Side-chain changes in a minibinder against a bacterial M15B peptidase domain

The binder covers a surface of the Peptidase M15B domain-containing protein that is built mostly from loops, with short stretches of helix and strand. Exposed aromatic side chains lie there alongside serines, charged residues and open backbone. Nothing here was tested at the bench: structures and binding effects alike come from computation.

Target: MAADLKPLVPEFRKKVEALIANCAKRGIEMRPNEALRDPWRQARLWRQSSAIQEIAVAVEKLQSEGAPYLAGILTAVGPQHGPHVTNSLPGFSWHQWGEACDCFWVVDGHAEWSTTKKINGQNGYQVYAAEAGQLGLDAGGLWSKFKDWPHVQFQTAASPRKLFSVAQIDAKMKERWGTTPPKD

Starting minibinder: VTDEEVRRVRVAFGFMQLVEQYADARARGDADAAARLRRALERQARLLARVFPDDKSEELQPYRRKADELLR

Backbone model:
Amino acid sequence: MAADLKPLVPEFRKKVEALIANCAKRGIEMRPNEALRDPWRQARLWRQSSAIQEIAVAVEKLQSEGAPYLAGILTAVGPQHGPHVTNSLPGFSWHQWGEACDCFWVVDGHAEWSTTKKINGQNGYQVYAAEAGQLGLDAGGLWSKFKDWPHVQFQTAASPRKLFSVAQIDAKMKERWGTTPPKD
Amino acid sequence: VTDEEVRRVRVAFGFMQLVEQYADARARGDADAAARLRRALERQARLLARVFPDDKSEELQPYRRKADELLR
């Protein structure tokens, strides 16, 4: 099931919808996999590849830098297991702000991972990144380092931390997300 | 498209990203980041092997070789 785009920032949502449509006009099916991601889910994803000491250090650092709300979330989600999928602490990914979306390439009903394979002369991730750039989005496939081919985002700033202090991020996340985790 | 297919895609992308991130952390001399990323890369490499047994793709092989070199 494709991720829901409705909660995205409205201007960003319009561009993501146009991006998907523009890819489709070129015969490329890109399917949203994740869009808005709550900070409890972000914390689970961050913790699933982190050692216990690294978690304790991160919680202490968030508290000391003025982010007790996000530190509380990181503590509350408990033990996690899984592959590495993010380096961003909760609140520090544009996904929590409704300003990022990940799409994957679908070929004949199956998820494709290759960023170099050509089908009908095109690679879907390369088309997707180029089309995103034409719409003024920042495409992870076009980054010079640490490419993230499924990722598009509204801001050119790499993360919210480039625009806001840790305390400002904590306050904005508390205001947006409150105290009740979304259902799984 | 199945949840398993999506998971395989995420494993492959995560592996390639971790190779580059770990190499960069080592090059910058960021010992704390390098230690975390090394553990993540070791785990991801094992997962990649389970999810993509016998993969010989030209796209993944340079990353597999670089990971082997970095983890020596």
């Amino acid at each position: 099931m494709a991720a829901d785009l409705k909660p995205l920032v409205p201007e960003f949502r319009k561009k993501v919808e146009a991006l998907i449509a523009n890819c489709a006009k070129r015969g490329i099916e890109m399917r949203p996999n994740e869009a808005l991601r709550d900070p409890w889910r972000q914390a689970r994803l961050w913790r699933q590849s982190s050692a216990i000491q690294e978690i304790a250090v991160a919680v202490e650092k968030l508290q000391s830098e003025g982010a007790p709300y996000l530190a509380g979330i990181l503590t509350a989600v408990g033990p996690q297991h899984g592959p590495h999928v993010t380096n961003s602490l909760p609140g520090f990914s544009w996904h929590q702000w409704g300003e990022a979306c990940d799409c994957f390439w679908v070929v004949d009903g199956h998820a494709e991972w290759s960023t170099t394979k050509k089908i009908n002369g095109q690679n879907g991730y390369q088309v997707y990144a180029a089309e995103a750039g034409q719409l003024g989005l920042d495409a992870g496939g076009l980054w010079s380092k640490f490419k993230d081919w499924p990722h598009v985002q509204f801001q050119t700033a790499a993360s919210p931390r480039k625009l806001f202090s840790v305390a400002q991020i904590d306050a904005k996340m508390k205001e947006r997300w409150g105290t009740t985790p979304p259902k799984d | 498209v199945t949840d398993e297919e999506v998971r395989r895609v995420r494993v492959a992308f995560g592996f390639m990203q971790l190779v580059e991130q770990y190499a960069d952390a080592r090059a910058r001399g960021d010992a704390d980041a390098a230690a975390r990323l090394r553990r993540a890369l070791e785990r991801q490499a094992r997962l990649l092997a389970r999810v993509f047994p016998d993969d010989k793709s030209e796209e993944l092989q340079p990353y597999r070789r670089k990971a082997d070199e970095l983890l020596r």

Each step makes several swaps in the binder and is compared with the reference, the best design up to that point.

Step 1, F13Y+Q44M+L60P, is predicted to bind far worse, and the starting design remains the reference. Y13 adds a hydrogen bond to the backbone of target W113 but stops packing against that residue. M44 trades a hydrogen bond to the target's H84 backbone for contact with P83. Proline may distort the binder's third helix, and neighbouring E59 loses its bonds to target S114 and T116.

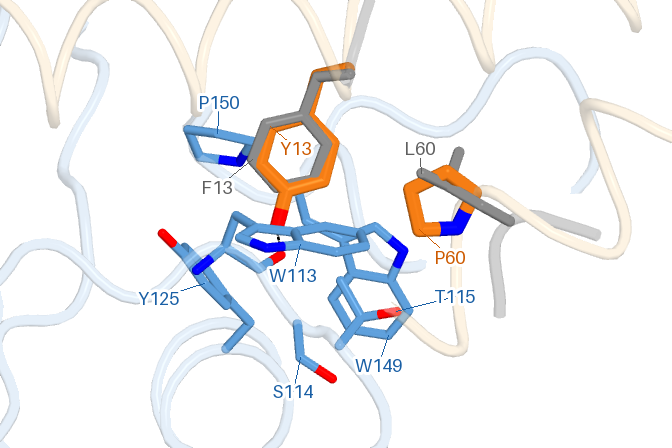
F13Y and L60P near target W113, T115 and Y125, with old side chains gray, new ones orange and target residues blue. Only one of the repeated predictions is pictured each time, with dashes for its possible hydrogen bonds; some don't hold up in repeat predictions, and the text doesn't count them.

Step 2, D3E+R10Q+A40K, gives a predicted gain and becomes the reference. Q10 gives up a hydrogen bond to target N33 and rests on V85, removing a positive charge from beside the target's R41. Where alanine lay against target H84, K40 reaches S49 and S50 with hydrogen bonds and pairs with E54. Position 3 has no steady contact either way, so relieved repulsion and the lysine's reach are the likelier causes.

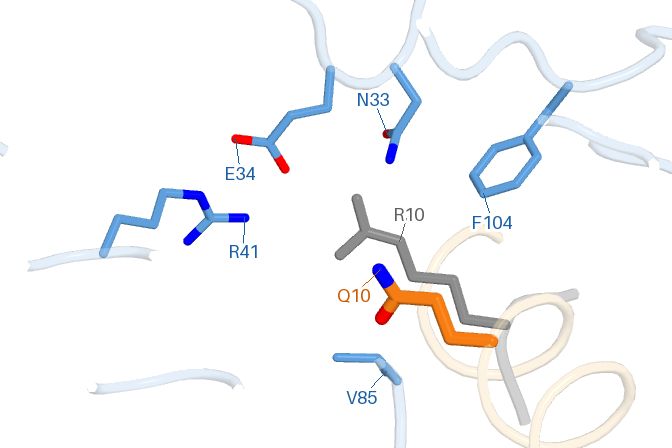
R10Q with target N33, R41 and V85.

Step 3, V6L+Q21H+D24R, is predicted to bind worse and is dropped. L6 still packs on target F104, and H21 adds a hydrogen bond to N87. However, R24 brings a positive charge close to the target's K145, a repulsion that may outweigh the new bond.

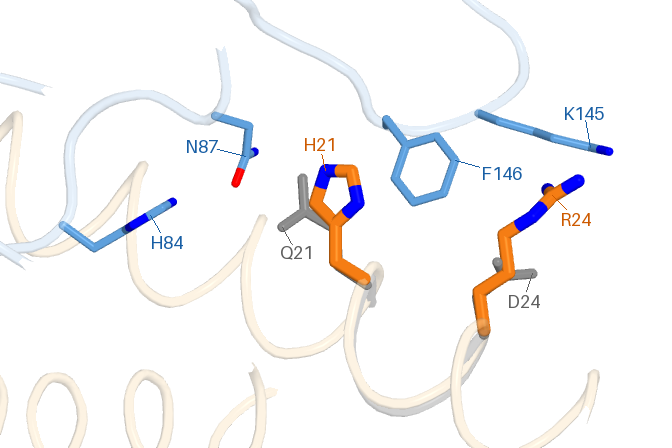
Q21H and D24R with target N87, K145 and F146.

Step 4, V9M+Q21M+R36V, is predicted to bind better, and all three swaps join the reference. M9 keeps contact with target F104 and W113 but leaves A111. The flexible, nonpolar M21 lies against target N87 as well as F146, and V36 touches E54 as arginine did. Binder K40 exchanges its salt bridge for another hydrogen bond to target S49. The gain cannot be assigned to one swap.

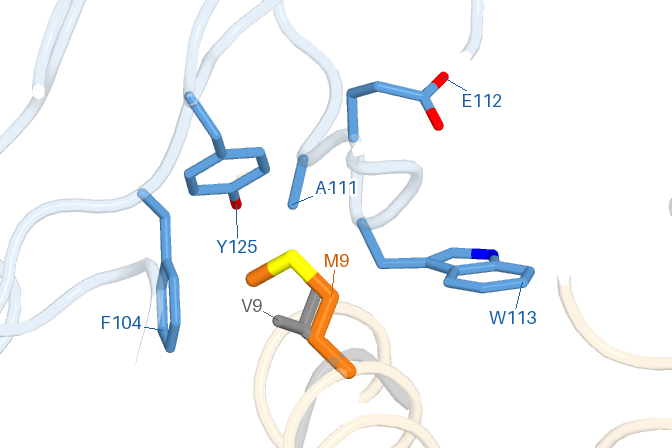
V9M with target F104, A111 and W113.

Step 5, K40H+Q44R+L47I, brings a large predicted loss and is discarded. The shorter H40 bonds to target H84 in place of S49 and S50. R44 keeps the bond to the H84 backbone but loses its packing there, while I47 scarcely reaches target P83. The second helix appears to loosen at several points.

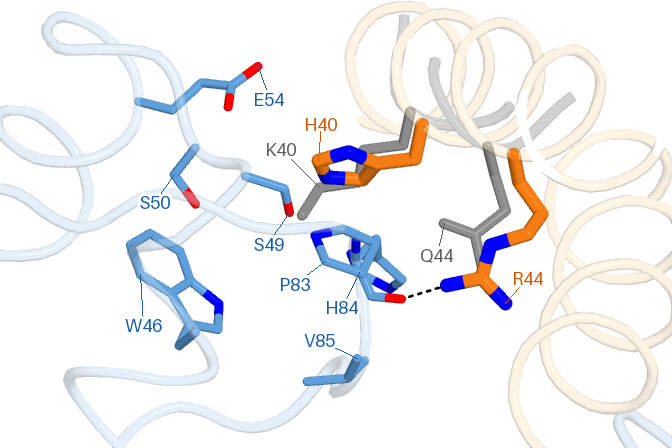
K40H and Q44R with target S49, S50 and H84.

Step 6, V11T+R43K+K66R, leaves predicted binding about the same, so the reference stands. K43 reproduces arginine's hydrogen bonds to the backbone of target Q48 and G82, suggesting that either long donor serves. T11 largely loses contact with target P83, and position 66 stays off the interface.

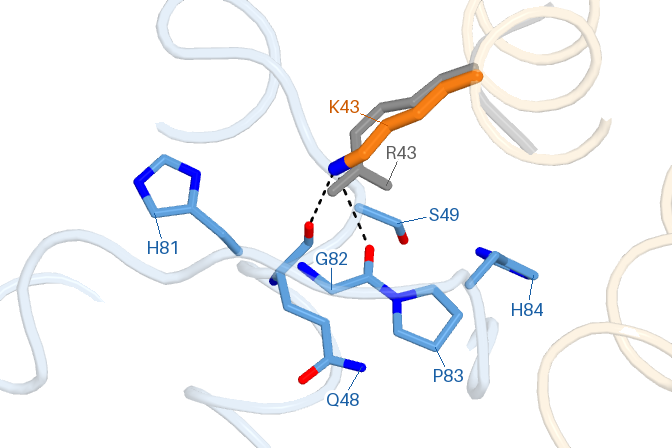
R43K with target Q48 and G82.

Step 7, R7Y+V11T+E20A, makes little predicted difference and is not kept. Y7 gains contact with target P83 as T11 withdraws from it. A20 packs on target F146 as glutamate did, so the acid group seems dispensable.

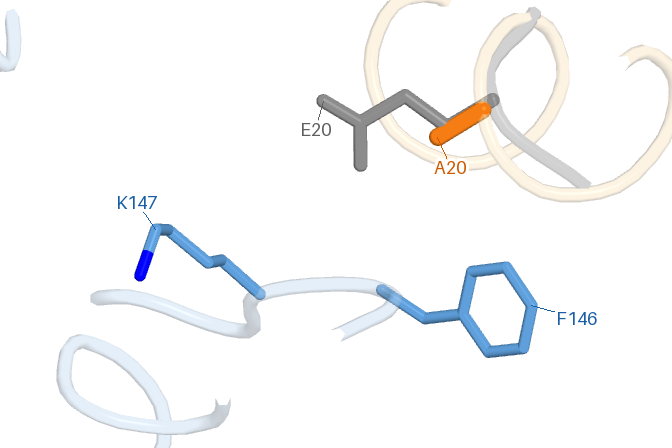
E20A with target F146 and K147.

Step 8, M9P+V11T+F52L, is predicted to bind about as well as the reference, which stays. P9 retains target F104 and W113 and adds A111, with no evident penalty for a proline in this helix. L52 takes over phenylalanine's contact with W113, and T11 again only grazes target P83.

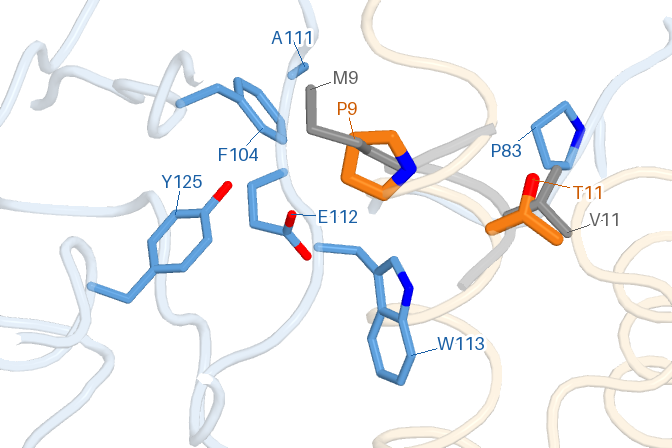
M9P and V11T with target P83, F104, A111 and W113.

Step 9, Q17D+D24E+F52L, yields a predicted loss and is set aside. D17 keeps the hydrogen bond to target N87, but, being shorter and lacking a donor, loses both the backbone bond and the packing at F146. E24 preserves the salt bridge to target K145, while L52 slips away from W113. Binder K40 also trades its serine bonds for target E54, so position 17 is only one possible cause.

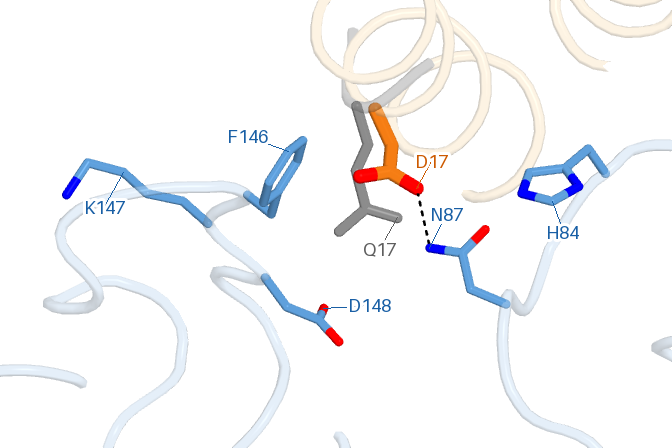
Q17D with target N87 and F146.

Step 10, A12E+Q17M+K40E, is predicted to bind far worse and is dropped. The variant cannot be placed reliably on the target, so only the old contacts offer clues. E12 puts a charge where alanine met target W113, M17 cannot make glutamine's hydrogen bonds, and E40 replaces a donor with an acid near target E54.

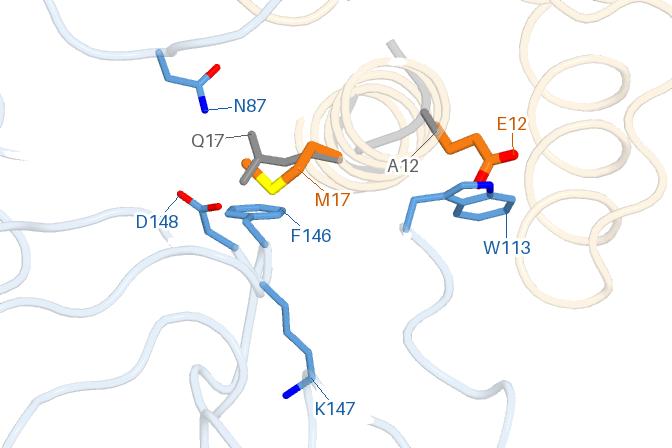
Q17M and A12E, laid onto the earlier design's pose, with target N87, W113 and F146.

Step 11, M9V+L18S+E20F, produces a predicted loss, leaving the reference in place. V9 packs on target F104, A111 and W113, and F20 keeps the contact with F146. The small, polar S18 hardly reaches target H84, which leucine covered. That gap may contribute, as may binder M21 losing its contact with target N87.

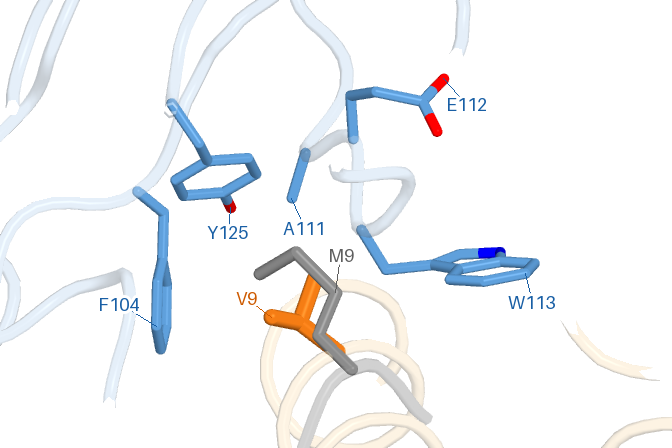
M9V with target F104, A111 and W113.

Step 12, V6I+E20A+F52L, is neutral for predicted binding and is not adopted. I6, A20 and L52 keep their predecessors' contacts with target F104, F146 and W113, respectively. These positions seem to accept modest nonpolar replacements.

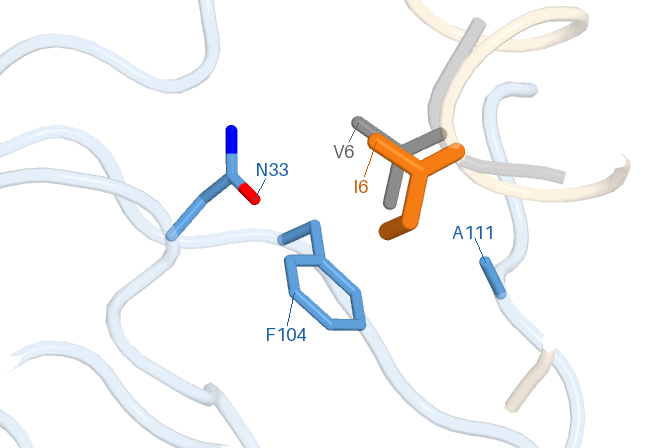
V6I with target N33, F104 and A111.

Step 13, M9V+R39Y+E59I, shows no clear predicted change, and the reference holds. V9 again adds target A111. Y39 gives up a salt bridge to target E54 and a bond to the S49 backbone, packing on S50 and A51. I59 loses every hydrogen bond to target S114, T115 and T116 but still lies against W113 and T115. These polar bonds may be worth little more than the bonds to water they replace.

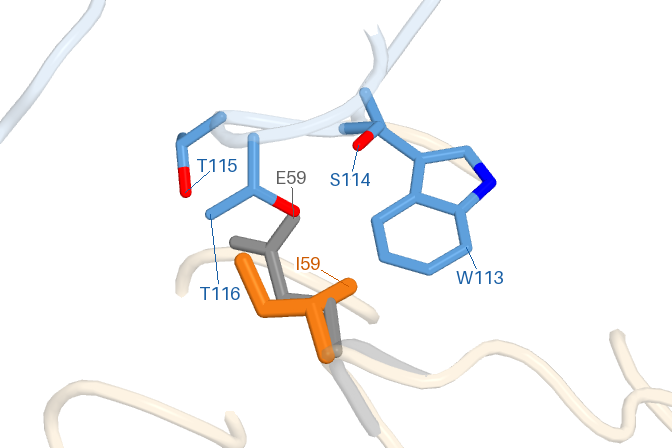
E59I with target W113, S114, T115 and T116.

Step 14, M9W+R43Y+L60F, is predicted to bind worse and is not retained. W9 adds contacts with target N33 and P150 and a hydrogen bond to Y125, while F60 stays on W113. Y43, however, loses the backbone bonds to target Q48 and G82, and binder K40 abandons the serines for target E54. The extra contacts apparently do not make up for these losses.

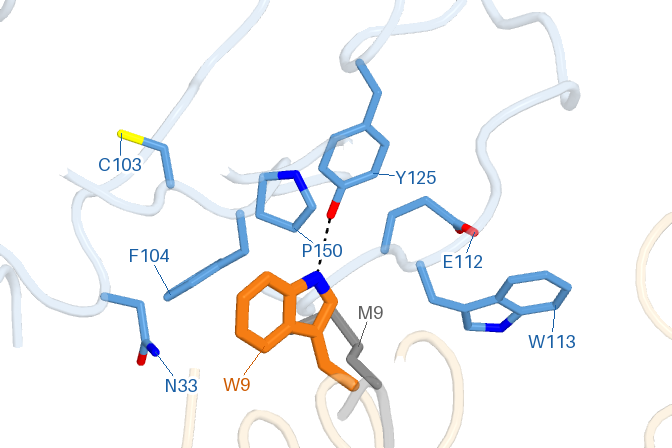
M9W with target N33, F104, W113, Y125 and P150.

Step 15, Q44L+F52W+E59Y, results in a predicted loss and is rejected. L44 cannot hydrogen-bond to target H84 and shifts to P83. The bulkier W52 loses steady contact with target W113. Y59 packs on W113 and S114 without glutamate's hydrogen bonds, though step 13 suggests those can be spared.

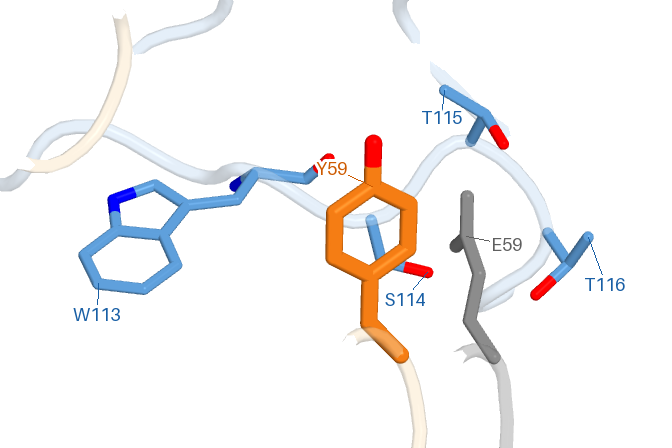
E59Y with target W113, S114, T115 and T116.

Step 16, R7K+F13W+L47A, leaves predicted binding essentially unchanged, and the reference stays. W13 keeps target W113, Y125 and P150, exchanging contact with T115 for a bond to the W113 backbone. A47 nearly loses target P83, and position 7 makes no steady contact before or after.

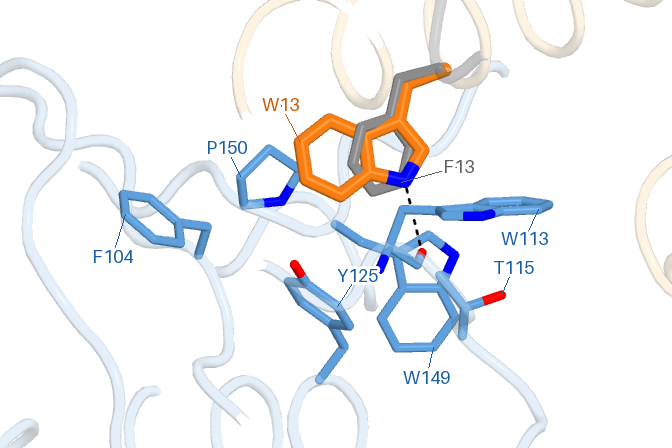
F13W with target W113, T115, Y125 and P150.

Step 17, Q44L+D55N+L60S, is predicted to bind much worse and is discarded. L44 again leaves target H84 for P83, and N55 loses a marginal contact with W113. S60 still touches W113 but offers its ring less nonpolar surface than leucine. Lost bonding at 44 and thinner packing at 60 may both count.

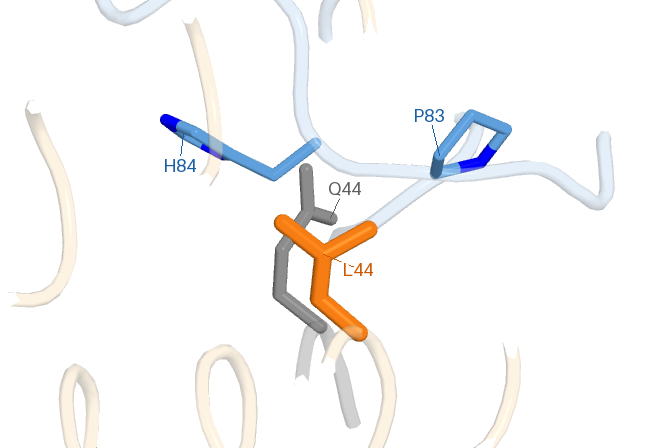
Q44L with target P83 and H84.

The best design overall comes from step 4. It carries D3E+V9M+R10Q+Q21M+R36V+A40K and is predicted to bind better than the start.

Final minibinder: VTEEEVRRMQVAFGFMQLVEMYADARARGDADAAAVLRRKLERQARLLARVFPDDKSEELQPYRRKADELLR

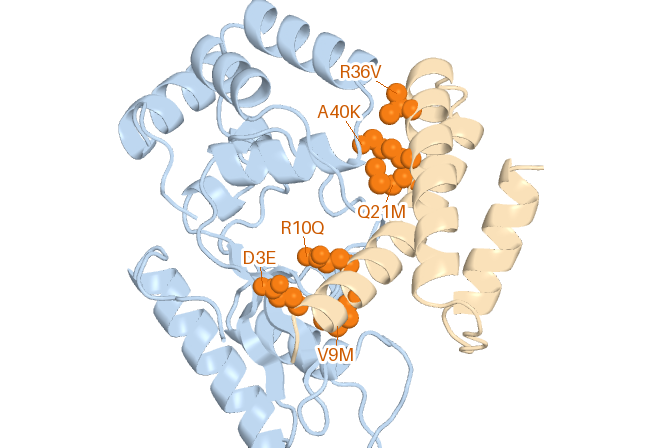
The final complex, with the target pale blue, the binder pale orange and side chains that differ from the start as orange spheres.

The predictions favor nonpolar cover for the target's aromatic residues, although no swap was tested alone. Binder positions 6 and 9 cover F104, and 9, 12, 13, 16, 52 and 60 surround W113, with an aromatic ring at 13 and leucine preferred at 60. Near target F146, they favor glutamine at 17, methionine at 21 and aspartate at 24, facing K145. Position 10 does well with neutral glutamine near target R41.

On the second helix, the predictions favor long hydrogen-bond donors: lysine at 40 for target S49 and S50, arginine or lysine at 43 for the Q48 and G82 backbone, and glutamine at 44 for H84, which binder L18 also covers. Every variant that replaced Q17, D24, K40, Q44 or L60 came with a predicted loss, whereas binder positions 7, 11, 39, 47 and 59 allow some change. The predictions argue against placing like charges together, shortening these donors, or adding bulky rings at the cost of existing contacts.